A site built from an exposed β-strand and neighboring greasy helices poses a double chemical problem: a binder must satisfy backbone hydrogen-bonding groups while also covering nonpolar side chains. The target here, an SDR family oxidoreductase from Streptomyces, presented such a site, and the binder was a 64-residue miniprotein. Every structure and outcome described here was computed rather than measured.

Target sequence: MSEQRVVLVTGGGTGIGAATARVLRTAGHQVVISGRRPEPLRRVAEETGALAHPSDVADPEAVRELVEATATAYGRLDGVVLNAGIGRGGAVGDTTAEDWEELIRTNLTGPFLLLRAAGGQQMRQR

Starting binder: MLEVIIIVPSEKKLKSKKEKEIAKLITDMLYIIMMDEKERMEKKGGPLRATIYDSDGNVLREIN

Modelled complex:
Amino acid sequence: MSEQRVVLVTGGGTGIGAATARVLRTAGHQVVISGRRPEPLRRVAEETGALAHPSDVADPEAVRELVEATATAYGRLDGVVLNAGIGRGGAVGDTTAEDWEELIRTNLTGPFLLLRAAGGQQMRQR
Amino acid sequence: MLEVIIIVPSEKKLKSKKEKEIAKLITDMLYIIMMDEKERMEKKGGPLRATIYDSDGNVLREIN
Repeated sequence: MSEQRVVLVTGGGTGIGAATARVLRTAGHQVVISGRRPEPLRRVAEETGALAHPSDVADPEAVRELVEATATAYGRLDGVVLNAGIGRGGAVGDTTAEDWEELIRTNLTGPFLLLRAAGGQQMRQR
Repeated sequence: MLEVIIIVPSEKKLKSKKEKEIAKLITDMLYIIMMDEKERMEKKGGPLRATIYDSDGNVLREIN
């Protein structure tokens, strides 16, 4: 049995993110799931015991609050699973200016901000 | 240690050549973002490991 970890999963309400949360919870890890839509997160949280924290990770204040909530709940952050949901909803391929901006926000800006905040939290844990 | 996993769509799930090209660019930019964060954390003594997978489970990029 490996040491229990605290893992934050983006897009954790659907698809691969929800499946990831399920596997991690079954393995005994603590999991926080995030995403913009509260309803899918609530269902996964009820199913798995993961902690749901709805968030727009492309918003710097929301990212800070998400990482802070994780640390408050579990005292640490050990891992981040980021799901690039670019193809969901058709953002990749048929590209208007608005589609492009959303693609950059969700798949580049968000991951950048989240990695920065998670790195900061991990260093504070030492 | 901070462990990071990024999952991107498999090429098989993308419908057009343009979509595949954009996904490749996003993957490369995510790799750069991970390298930048690794360097930043290493300057402060914090180790980072990162892997980019596609949605079929293939490893596309690794940072150790």

In the starting model, the binder's first strand paired with the target's backbone from D78 to A84. Its first helix lay across target L103, L108, P111, F112 and L115, and formed salt bridges with R116. Each variant was compared with the parent sequence, the best design up to that point. All changes were in the binder.

## Variant 1: P47D

With P47D, the binder was predicted to bind the target more readily. Proline 47, in the second strand, had made no lasting target contact, and aspartate only grazed target Q122. The salt bridge from binder D36 to target R116 disappeared, so the contacts did not explain the gain. Perhaps the strand benefited from recovering a backbone NH. P47D was carried into the parent sequence.

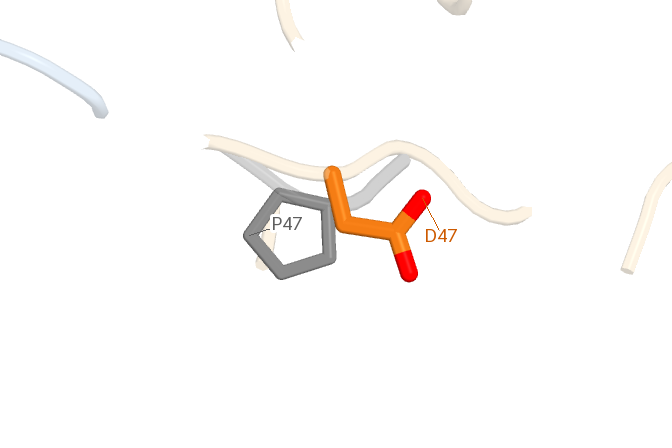
P47D, with the old side chain gray and the new one orange; target residues, blue in close-ups, are too distant to be drawn here. In every panel, a dashed line is a polar contact in that particular model; the text goes by what most predictions agree on, which may be fewer bonds.

## Variant 2: R40L

For the R40L variant, modelled binding was no different. The helix arginine had rested against target R116, putting like charges together. Leucine kept the contact without the charge, and the D36 salt bridge returned. Removing the apparent repulsion brought no net benefit, and R40 stayed.

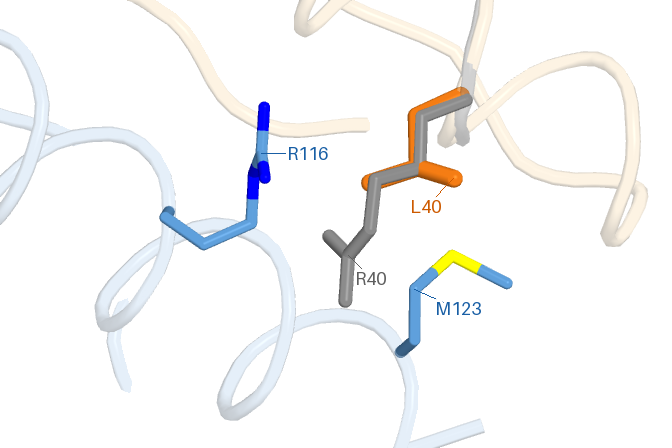
R40L beside target R116 and M123.

## Variant 3: I6M

The I6M change seemed to do nothing to predicted binding. Both side chains lay against target L82 from the first strand, suggesting that a branched or a flexible nonpolar residue could serve. I6 was retained.

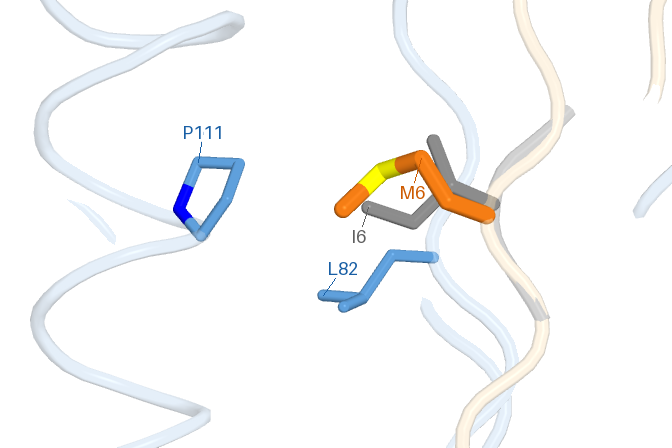
I6M with target L82 and P111.

## Variant 4: I33F

I33F was probably indistinguishable from the parent sequence in computed affinity. Isoleucine on the helix had touched target F112, and phenylalanine reached L108 as well. The nonpolar patch accommodated the ring without rewarding it, so I33 remained.

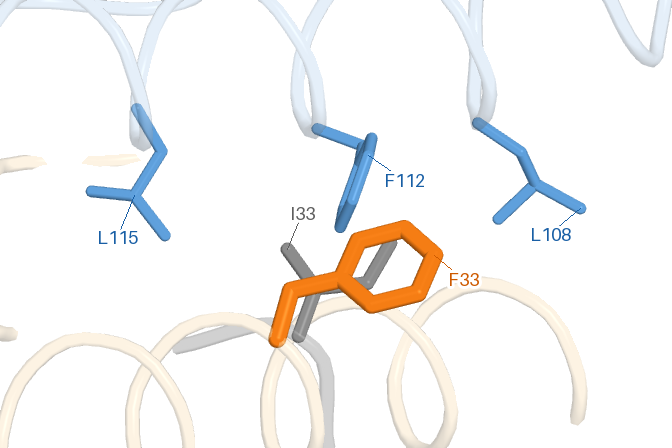
I33F with target L108, F112 and L115.

## Variant 5: R40K

According to the model, R40K likely had no effect on binding. Lysine kept the positive charge but gave up steady contact with target R116. Taken with R40L, this implied that neither the charge nor the contact at position 40 mattered much. The parent sequence stood.

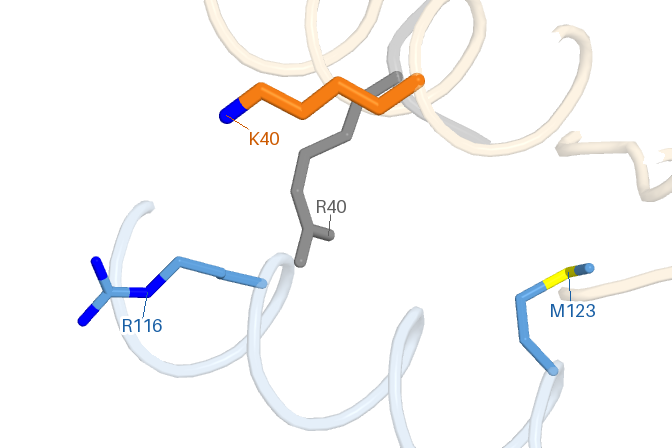
R40K near target R116 and M123.

## Variant 6: P9M

P9M was predicted to leave complex formation unaffected. The proline, in the loop after the first strand, had leaned on target I86, whereas methionine found no stable partner. That contact appeared dispensable, though the change was not kept.

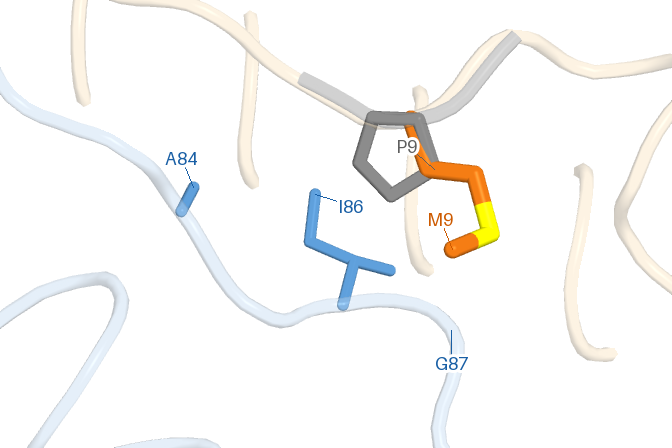
P9M with target A84, I86 and G87.

## Variant 7: E19R

Carrying E19R, the binder was expected to bind as before. Glutamate, early in the helix, had brushed target I86 and R88; arginine skimmed more of that loop, out to G90. Such glancing contacts probably explained why reversing the charge mattered so little. E19 stayed.

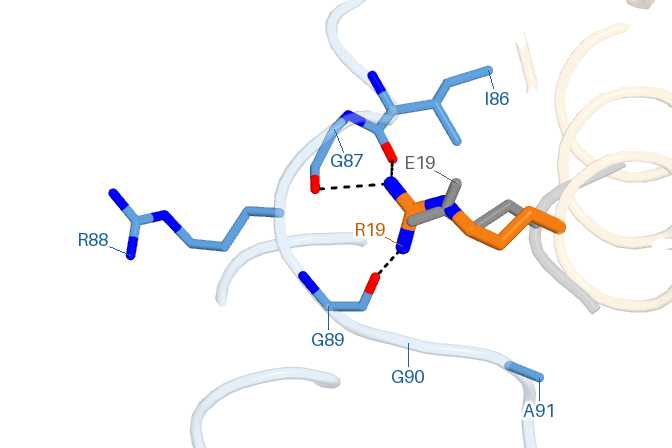
E19R along the target loop from I86 to A91.

## Variant 8: K44A

The K44A interface was modelled as binding no differently. Lysine, near the helix end, had contacted target M123 and made a backbone hydrogen bond to R126. Alanine kept the M123 contact, the hydrogen bond went, and the D36 salt bridge reappeared. The long side chain seemed unnecessary, but the parent sequence was unchanged.

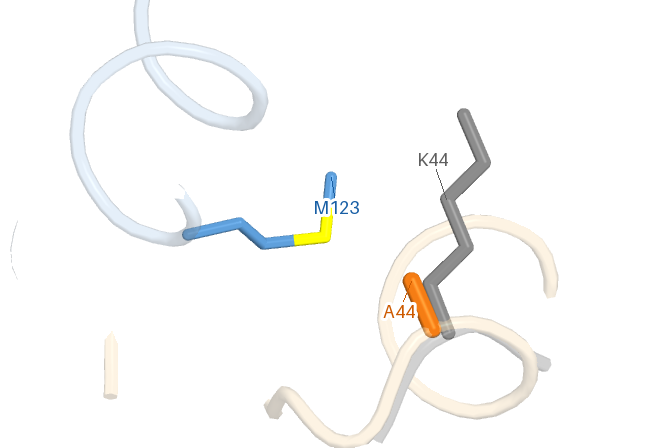
K44A beside target M123.

## Variant 9: K15D

K15D appeared to make no difference to computed binding. The loop lysine had only just reached target G89, and aspartate made no consistent contact. Charge presumably counted for little at this fringe, and K15 remained.

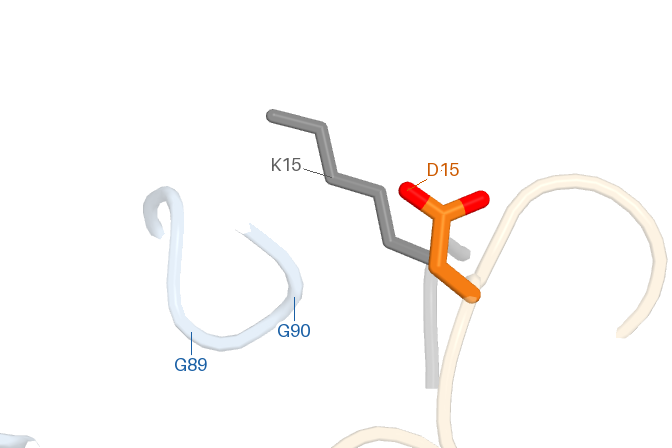
K15D near target G89 and G90.

## Variant 10: K18N

K18N probably matched the parent sequence in predicted affinity. The helix lysine had hydrogen-bonded to target T95, while the shorter asparagine merely brushed V92. Exposed hydrogen bonds compete with water, which may be why this one was not missed. K18 was retained.

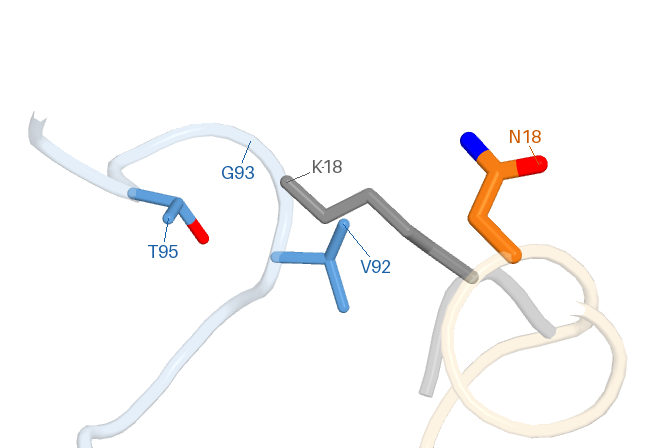
K18N with target V92, G93 and T95.

## Variant 11: D47E

The model suggested that D47E had no effect on binding. The longer acid lost the faint contact with target Q122, so that contact was unlikely to account for the benefit of P47D. Either the negative charge or the absence of proline could have been responsible. D47 stayed.

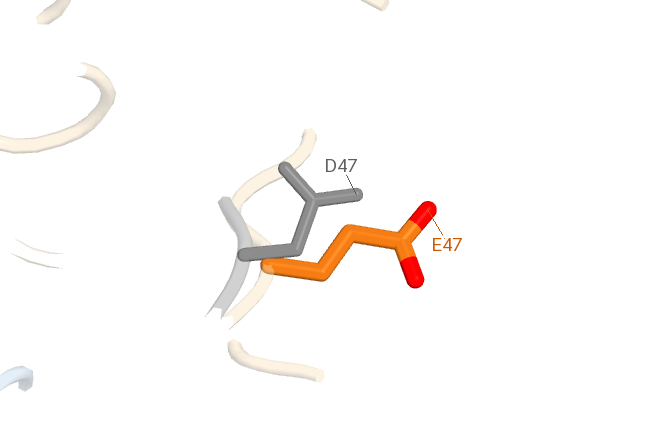
D47E, with no target residue near enough to be drawn.

## Variant 12: L2P

L2P was predicted to disfavor complex formation strongly. Leucine, at the start of the first strand, had nestled against target G79, A118 and Q122. Proline kept the latter two but lost G79, and a new contact between binder L48 and target L115 did not compensate.

Proline lacks an amide hydrogen and restricts the backbone, so it may have strained the strand just where binder E3 paired with target D78 and V80. It may also have filled leucine's niche poorly; this variant could not separate the two explanations. L2 was kept.

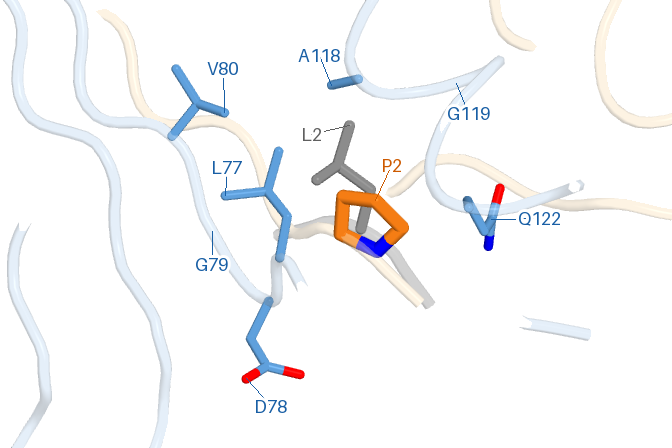
L2P among target D78, G79, V80, A118 and Q122.

## Variant 13: I7V

With I7V, the binder was computed to bind as readily as before. Valine preserved both the contact with target I16 and the backbone hydrogen bonds to L82 and A84. Both residues are β-branched and suit strands, so the extra carbon was apparently optional. I7 remained.

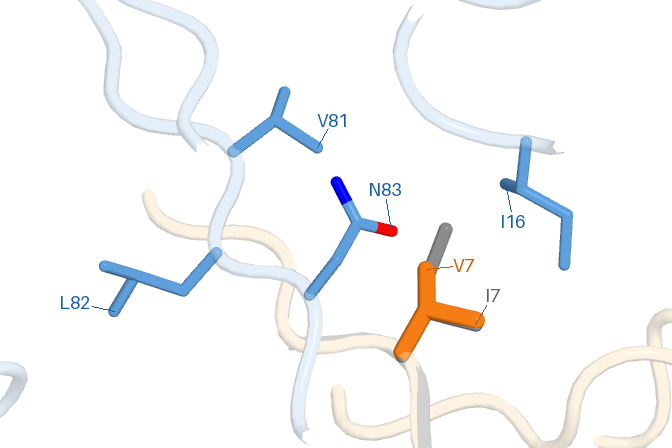
I7V with target I16, V81, L82 and N83.

## Variant 14: L14G

For L14G, predicted binding was no different. The loop leucine had lightly touched target I86. Glycine did not, and binder A23 also lost contact with I86. As with P9M, covering that residue seemed to contribute little. The change was not adopted.

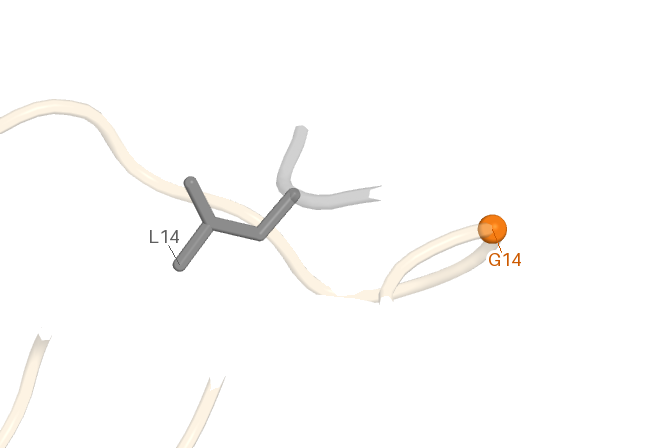
L14G, with the old binder laid onto the new pose and no target residue close enough to be drawn.

## Variant 15: A23F

The A23F change seemed neutral in the prediction. Alanine on the helix had sat against target I86; phenylalanine instead reached L103 and N107. Binder I26 lost I86, while M34 and M41 gained contacts with target L115 and Q122. The bulk apparently redistributed contacts without net profit, and A23 stayed.

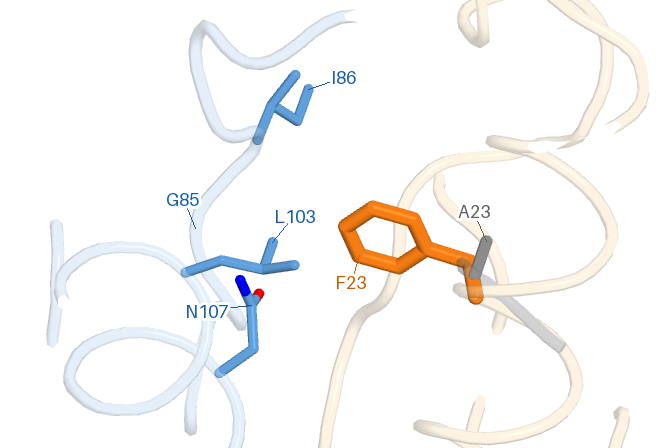
A23F with target G85, I86, L103 and N107.

## Variant 16: M34T

M34T probably bound more tightly than the parent sequence, as modelled. Methionine and threonine alike only skirted target L115 from the helix. The D36 salt bridge to target R116 returned, while binder I26 and L30 lost contact with target I86 and L108, respectively.

That salt bridge had also returned in neutral variants, so the contacts offered no clear explanation. The smaller side chain may have let the helix settle differently. M34T joined P47D in the parent sequence.

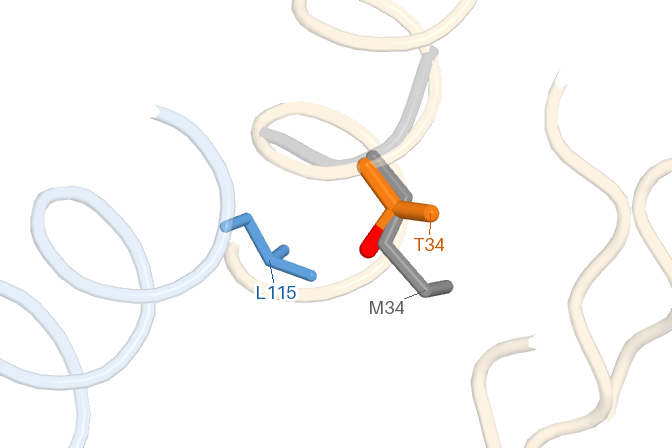
M34T beside target L115.

## Variant 17: P9S

From what the model said, P9S likely had no effect on binding. Proline had lain against target G85 and I86, and serine instead hydrogen-bonded to the I86 backbone. Contact with target L108 passed from binder I33 to L30. As with methionine, this loop position seemed tolerant, and P9 was retained.

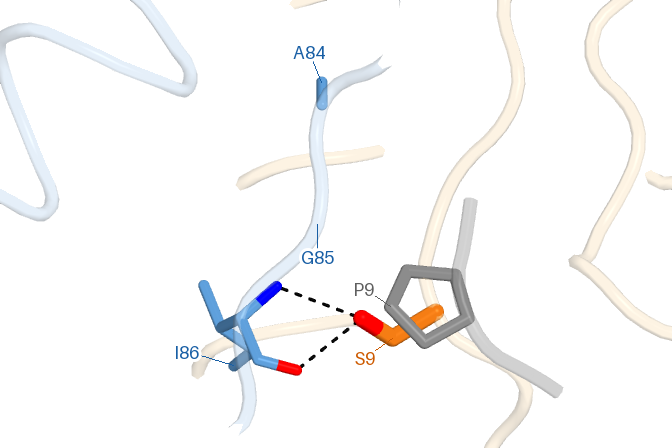
P9S with target A84, G85 and I86.

## What the target asked of a binder

The best design overall was P47D+M34T. It was predicted to bind better than the starting binder, with a confidently modelled interface.

Final binder: MLEVIIIVPSEKKLKSKKEKEIAKLITDMLYIITMDEKERMEKKGGDLRATIYDSDGNVLREIN

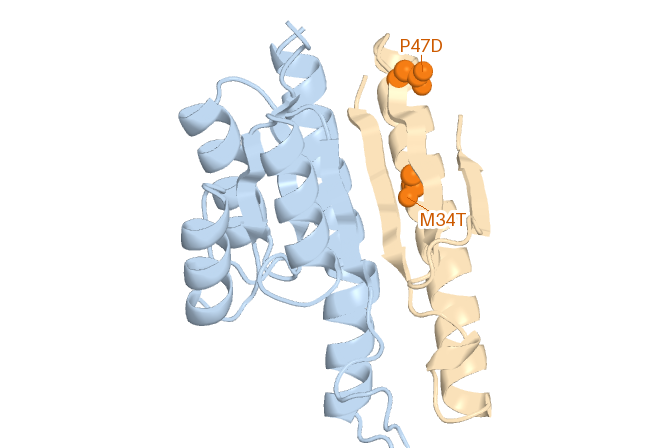
The final complex, with the target pale blue, the binder pale orange and the changed side chains at positions 34 and 47 as orange spheres.

The predictions favored an intact first strand, with binder E3, I5 and I7 pairing with the target's backbone at D78, V80, L82 and A84. Leucine suited position 2, against target G79, A118 and Q122. Nonpolar side chains lined the strand at positions 4 to 7, with methionine tolerated at 6 and valine at 7.

On the binder's helix, nonpolar I22, I26, M29, L30, I33 and M41 covered the target's surface from L103 to M123, while acidic D36 and E37 met target R116. Of these, only position 33 was varied, so their roles were inferred from the modelled contacts.

Both predicted gains came at the margins: threonine over methionine at 34, and an acidic residue over proline at 47. Added bulk at 23 or 33 and altered charge at 15, 18, 19, 40 or 44 earned nothing. What the predictions most clearly advised against was proline in the binder's strands, above all at position 2.